# A nanobody against a bacterial nucleotidyltransferase domain

The surface this nanobody covers is a largely helical patch of a bacterial polymerase beta nucleotidyltransferase domain-containing protein, where aromatic side chains lie among charged ones. All structures and binding effects here are computed, and only experiments could confirm them.

Target sequence: MDAAAHPALARLVALGGQDPDVLAVLLFGSRARGEASPESDIDVCLVLAGEPRSDLERAQKRLDYLAYSDLDVAVFQSLPLHIRSRVLKEGQVLFARDEEALYDVAFRTARAWEGFRHIHRQYLDEVSRG

Starting nanobody: QVQLQESGGGLVQAGGSLRLSCAASGYAISRLRVGWYRQAPGKEREFVAAISLSGRTDYADSVKGRFTISRDNAKNTVYLQMNSLKPEDTAVYYCAALLRGRNFNMYWGQGTQVTVSS

A model of the two together, with the target as the first chain:
Amino acid sequence: MDAAAHPALARLVALGGQDPDVLAVLLFGSRARGEASPESDIDVCLVLAGEPRSDLERAQKRLDYLAYSDLDVAVFQSLPLHIRSRVLKEGQVLFARDEEALYDVAFRTARAWEGFRHIHRQYLDEVSRG
Amino acid sequence: QVQLQESGGGLVQAGGSLRLSCAASGYAISRLRVGWYRQAPGKEREFVAAISLSGRTDYADSVKGRFTISRDNAKNTVYLQMNSLKPEDTAVYYCAALLRGRNFNMYWGQGTQVTVSS
């Protein structure tokens, strides 16, 4: 998807680019996978830069961005591990402040996912039976 | 697409050394985040070492000081030098590369067996 062709998305990307707390902005969900129709929802994920933040700080950042549009916005570091893995695997990077730092985030997520994936697979099997 | 070929595994006596190689094709290794993982029978695959695009290295605590990861861009190859090997290091060693195109993708080699005898 071309962010320039969607004004609300382009604005969020521009805000992220001006915000030193934001390392990257990703488009994810059906639009990122190329399955979208014109009426499909748009999901935006903010990857925050720097040292760990409290849950409250992450929630406030999310709320700050939700105030600028009706796009669905998530903070990467607040997402469960399996969702973080999906965002990186399926999402489209729209902005990245520091390519090396983004690779660090992606690598740490992939490393954590490799150590956790059998537990998550067992959980998904239990849910699908229910 | 990125293809990874591991080599250099084998049988070695405890205290010995081995050097694993991961040759990449289809993409320049200098543009990949490359790492090594290992999996012993009945255990989960675990992280061993990685080298960043800028050459910064990272190691699992269990191998720090004994293993060294390095990269040779001219040969499009990443190496894992394994010294002071212990029986606990016995595993299949996998090379993995993380590449950002439109999204992030992880590519895996086929693995190479390392067996450390006591």
């Amino acid at each position: 998807m071309d962010a320039a062709a969607h004004p609300a998305l382009a604005r969020l990307v521009a805000l992220g680019g001006q915000d030193p707390d934001v390392l990257a902005v990703l488009l994810f969900g059906s639009r990122a996978r190329g399955e979208a129709s014109p009426e499909s929802d748009i999901d935006v994920c903010l990857v925050l830069a720097g040292e760990p933040r409290s849950d409250l700080e992450r929630a406030q950042k999310r709320l700050d961005y939700l105030a600028y549009s009706d796009l669905d916005v998530a903070v990467f570091q607040s997402l469960p591990l399996h969702i973080r893995s999906r965002v990186l695997k399926e999402g489209q990077v729209l902005f990245a402040r520091d390519e090396e730092a983004l690779y660090d985030v992606a690598f740490r997520t992939a490393r954590a996912w490799e150590g956790f994936r059998h537990i998550h697979r067992q959980y998904l099997d239990e849910v699908s039976r229910g | 697409q990125v293809q990874l070929q591991e080599s250099g595994g084998g049988l070695v006596q405890a205290g010995g050394s081995l050097r694993l190689s991961c040759a990449a094709s289809g993409y320049a290794i200098s543009r990949l985040r490359v790492g090594w993982y290992r999996q012993a029978p009945g255990k989960e695959r675990e992280f061993v070492a990685a080298i960043s695009l800028s050459g910064r290295t990272d190691y699992a605590d269990s191998v720090k000081g004994r293993f060294t990861i390095s990269r040779d861009n001219a040969k499009n190859t990443v190496y894992l030098q394994m010294n002071s090997l212990k029986p606990e290091d016995t595993a299949v060693y996998y090379c993995a590369a993380l590449l950002r195109g439109r999204n992030f993708n992880m590519y895996w080699g086929q693995g190479t067996q390392v067996t450390v005898s006591s």

Numbering runs sequentially along each chain, with no antibody scheme. Each trial is compared with the reference, the best design so far, whose residues stay in place unless a new reference is named.

1. What follows from S to G at position 52 and L to V at position 53, in the binder's CDR2? Predicted affinity falls sharply. In the reference, S52 hydrogen-bonds to target E100 and L53 rests against target Y103. The variant cannot be placed reliably, so losing the hydroxyl, shortening the leucine or both could be responsible.

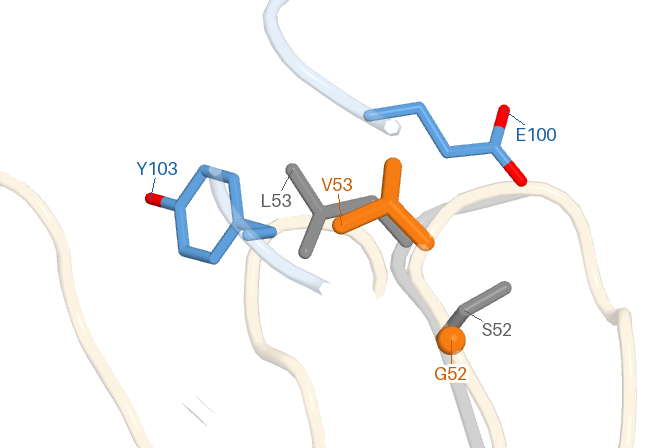
S52G and L53V near target E100 and Y103, with old side chains gray, new ones orange and target residues blue. The close-ups each come from a single predicted structure, whose polar contacts are dashed; the discussion ignores those that don't recur across predictions.

2. How does CDR2 respond to S to Y at position 54 with R to N at position 56? The design comes out behind in the prediction. S54 hydrogen-bonds to target E100, and R56 forms salt bridges with target E100 and D104. Neutral asparagine cannot make such bridges, though the variant's position is too uncertain to show its contacts.

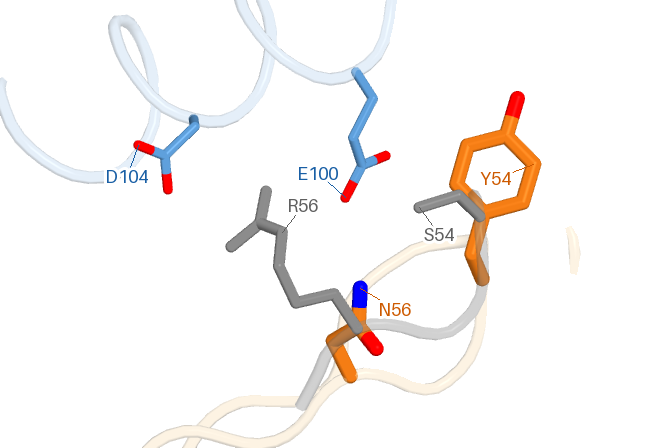
S54Y and R56N with target E100 and D104.

3. What about R to L at position 31 in CDR1, with F to V at position 104 in CDR3? This pair underperforms badly in silico. R31 only grazes target Y103, whereas F104 nestles among target L88, L102, Y103 and A106 and makes a backbone hydrogen bond with L88. No dependable arrangement emerges, but the lost ring seems the likelier cause.

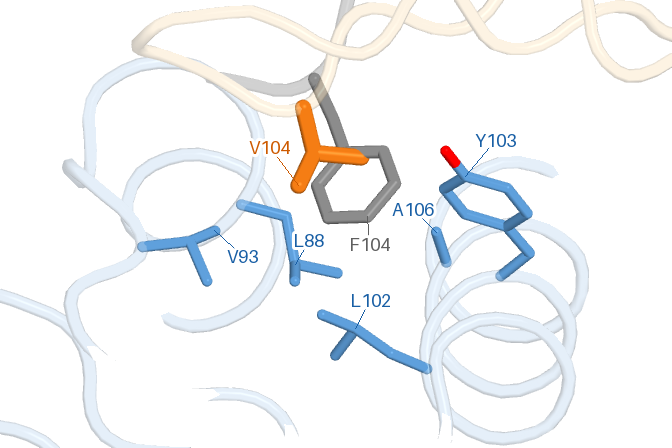
F104V with target L88, V93, L102, Y103 and A106.

4. How do L to H at position 53 in CDR2 and R to P at position 100 in CDR3 fare? Predicted binding is greatly reduced. L53 and R100 both touch target Y103; R100 also hydrogen-bonds to it through the backbone, lies against V93 and pairs with E99. Proline lacks both the charge and a backbone NH, which may matter, although the docking is unresolved and histidine could contribute.

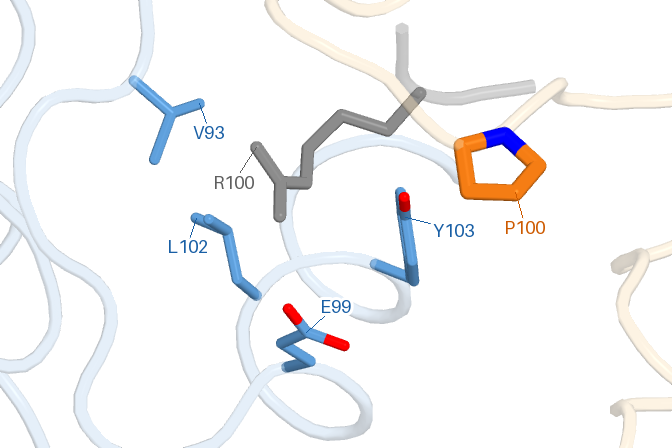
R100P with target V93, E99, L102 and Y103.

5. What is the effect of S to G at position 54 in CDR2 and G to V at position 101 in CDR3? Predicted affinity rises, and this becomes the reference. G54 bonds to target E100 through its backbone in place of the serine's hydrogen bond. Position 101 has no lasting target contact before or after, so the contacts do not explain the gain.

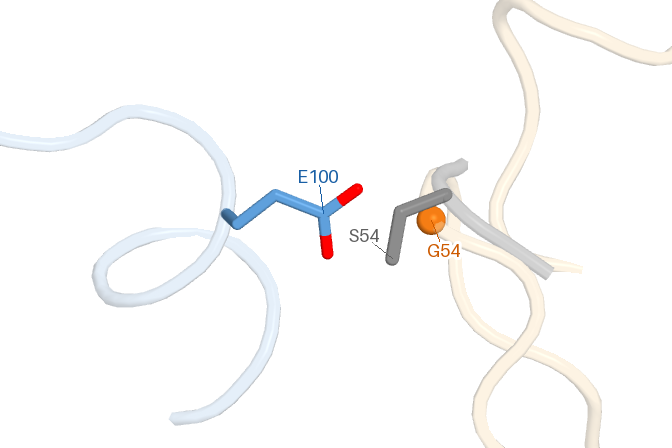
S54G beside target E100.

6. What does L to V at position 98 in CDR3 do alone? The design comes out far behind in the prediction. L98 fits against target Y103, A106 and F107, while the variant finds no trustworthy placement. Valine is also hydrophobic, so its shorter, beta-branched shape probably suits this spot poorly.

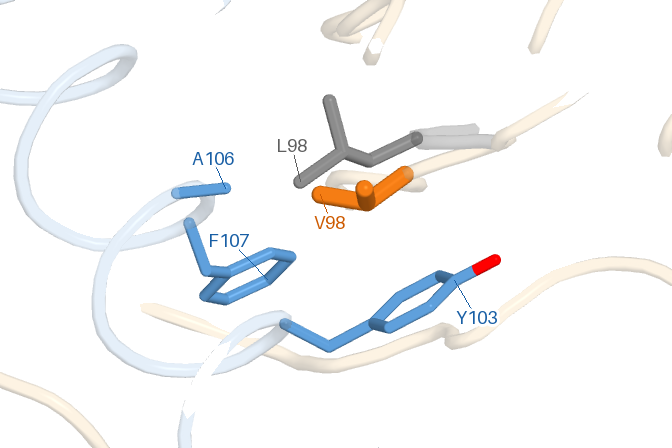
L98V with target Y103, A106 and F107.

7. What happens with R to K at position 33 in CDR1 and G to S at position 54 in CDR2? The pair outperforms the reference in silico and replaces it. K33 keeps arginine's contacts with target Y103 and F107 and its salt bridge to D104. The restored S54 adds a hydrogen bond to target E100 while retaining the backbone one. Elsewhere, binder R45 gains a salt bridge to target E114, and binder M106 meets target F107. Neither substitution can be credited alone.

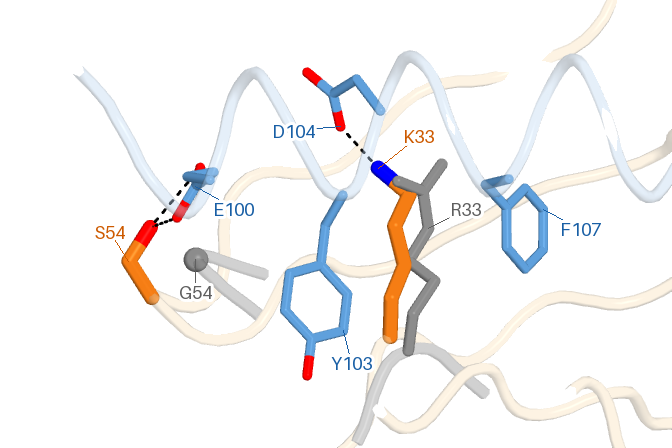
R33K and G54S with target E100, Y103, D104 and F107.

8. How does CDR3 take L to F at position 98 together with F to V at position 104? Predicted affinity falls steeply. The original residues both touch target Y103 and A106, and the variant cannot be docked with confidence. A ring at 98 may crowd the site, or valine at 104 may leave it underfilled, as suspected in trial 3.

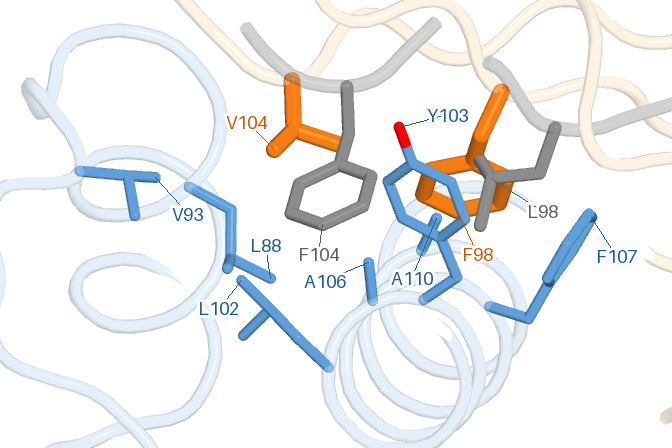
L98F and F104V with target L88, V93, L102, Y103, A106, F107 and A110.

9. Where do S to T at position 52 and L to G at position 53 leave CDR2? Predicted binding is strongly reduced. T52 preserves the hydrogen bond to target E100, though not serine's close packing there. G53 gives up leucine's contact with target Y103, and binder K33 loses that ring too. Exposing Y103 plausibly accounts for much of the drop.

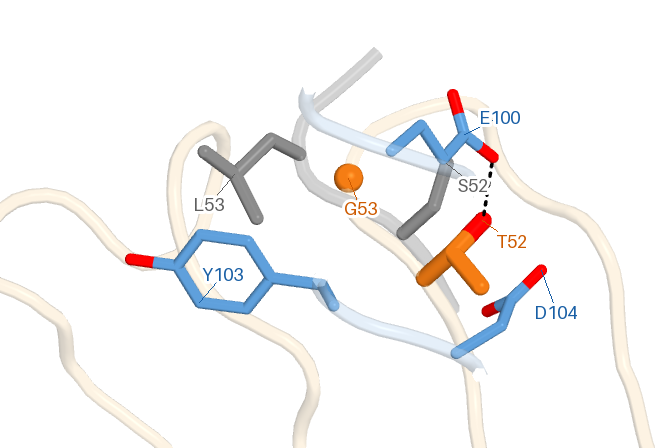
S52T and L53G with target E100, Y103 and D104.

10. What comes of K to Y at position 33 in CDR1? The design comes out ahead in the prediction and is the new reference. Tyrosine still touches target Y103 and F107, and trades the salt bridge with D104 for a hydrogen bond and close packing. Binder Y37 shifts from target R111 to E114. A ring with a polar tip appears to suit this mixed aromatic and acidic spot.

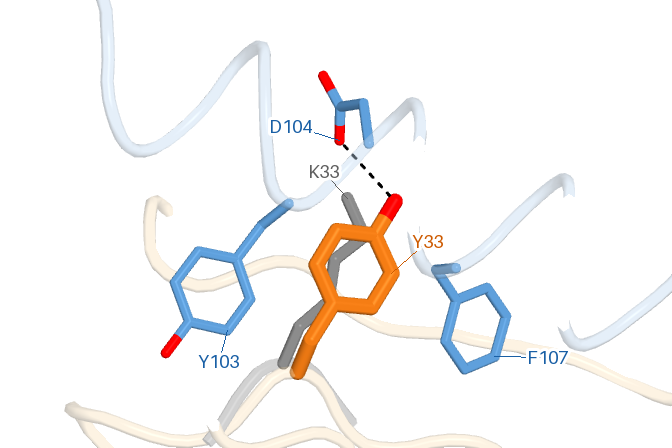
K33Y with target Y103, D104 and F107.

11. What results from N to G at position 103 and F to L at position 104, in CDR3? Predicted affinity falls. N103 touches target K89 and E90 and bonds to the K89 backbone; G103 instead makes a backbone bond with target G91. L104 retains most of phenylalanine's contacts but no longer packs against target L88. Binder R100 and R102 gain bonds to the backbone of target V93, and R102 to that of A32, while binder R45 loses its bridge to E114. The new bonds apparently do not repay the losses.

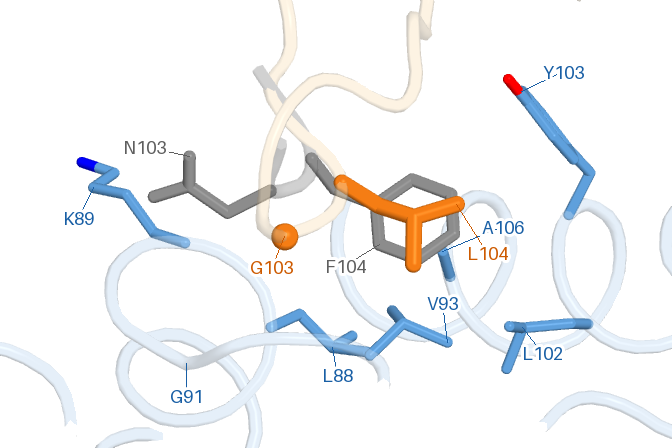
N103G and F104L with target L88, K89, G91, V93, L102, Y103 and A106.

12. How do S to D at position 54 in CDR2 and L to T at position 99 in CDR3 compare? They underperform by a wide margin in silico. D54 keeps the backbone bond to target E100 but sets a negative charge beside it. Binder S52 loses its bond to E100, and L98 its contact with target Y103. Position 99 merely brushes Y103 either way, making repulsion the likelier explanation.

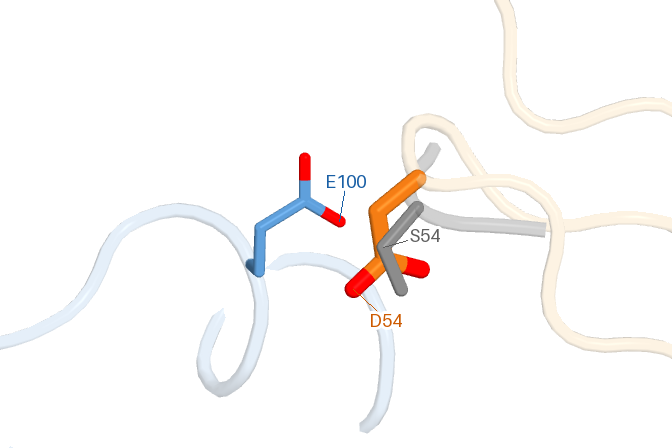
S54D beside target E100.

13. What does Y to E at position 33 in CDR1 bring? Predicted binding is much reduced. Glutamate still reaches target Y103 and F107 and bonds to the D104 backbone, but its charge lies near that of D104. Binder F47 also leaves target F107. Like charges probably clash where arginine, lysine and tyrosine each find a partner.

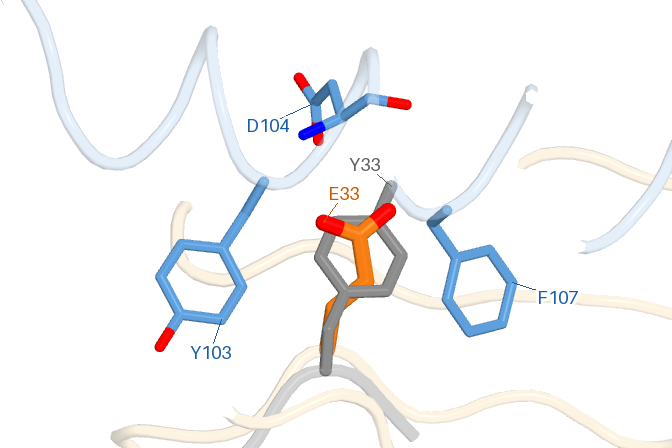
Y33E with target Y103, D104 and F107.

14. What of Y to V at position 33 in CDR1, with R to Y at position 56 in CDR2? The design comes out behind in the prediction. V33 touches target Y103 and F107 but not D104, and Y56 makes no stable contact where arginine bridges E100 and D104. Binder L53 now touches E100, but S52 and S54 lose their bonds to it. Leaving both acids without polar partners is a plausible cause.

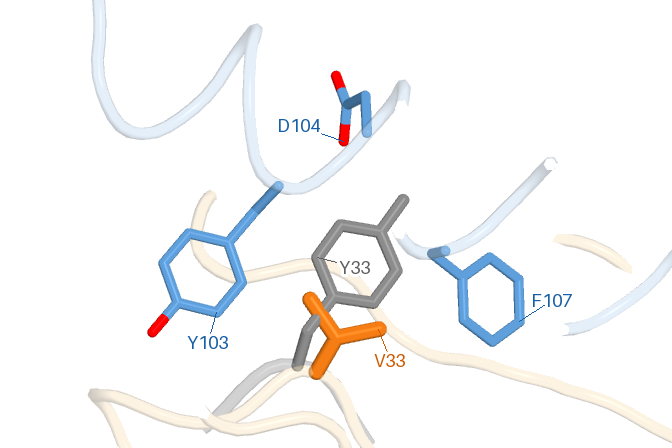
Y33V with target Y103, D104 and F107.

15. What follows from Y to A at position 33 in CDR1 and M to T at position 106 in CDR3? Predicted affinity falls heavily. A33 keeps only target F107, losing Y103 and D104, while T106 gives up methionine's contact with F107. Binder R56 also loses its bridge to target E100. Both replacements seem too short, though their effects cannot be separated.

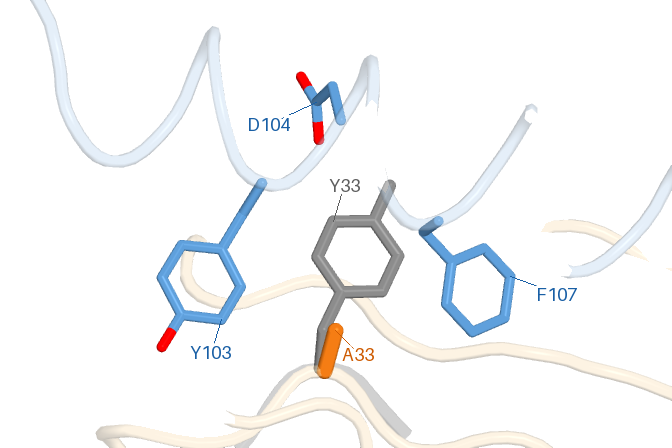
Y33A with target Y103, D104 and F107.

The best design overall comes from trial 10 and differs from the start by R to Y at position 33 and G to V at position 101. It comes out far ahead of the start in the prediction, with moderate confidence in the modelled interface.

Final nanobody: QVQLQESGGGLVQAGGSLRLSCAASGYAISRLYVGWYRQAPGKEREFVAAISLSGRTDYADSVKGRFTISRDNAKNTVYLQMNSLKPEDTAVYYCAALLRVRNFNMYWGQGTQVTVSS

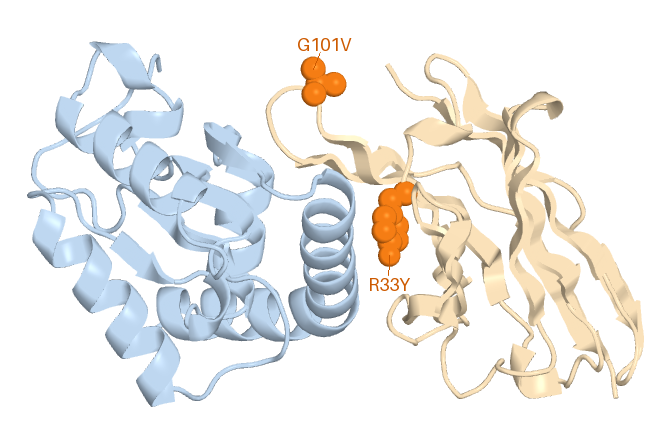
The final complex, with the target pale blue, the binder pale orange and side chains that differ from the start as orange spheres.

The predictions favor a binder that covers target Y103 and F107 with well-fitted side chains: tyrosine at 33, which also bonds to D104, and leucine at 98. Paired substitutions suggest keeping L53 and M106 against these rings, and F104 against target L88, L102, Y103 and A106. Around that core, the favored design meets target E100 and D104 with binder S52, S54 and R56, target E99 with R100, and the K89 backbone with N103. Binder D58 pairs with target R111, and framework F47, Y37, R45 and W108 extend the interface toward E114, though none of these is varied. The predictions argue against acidic residues at 33 and probably 54, against removing the positive charge at 56 or 100, and against shrinking the side chains that shield the target's aromatic rings.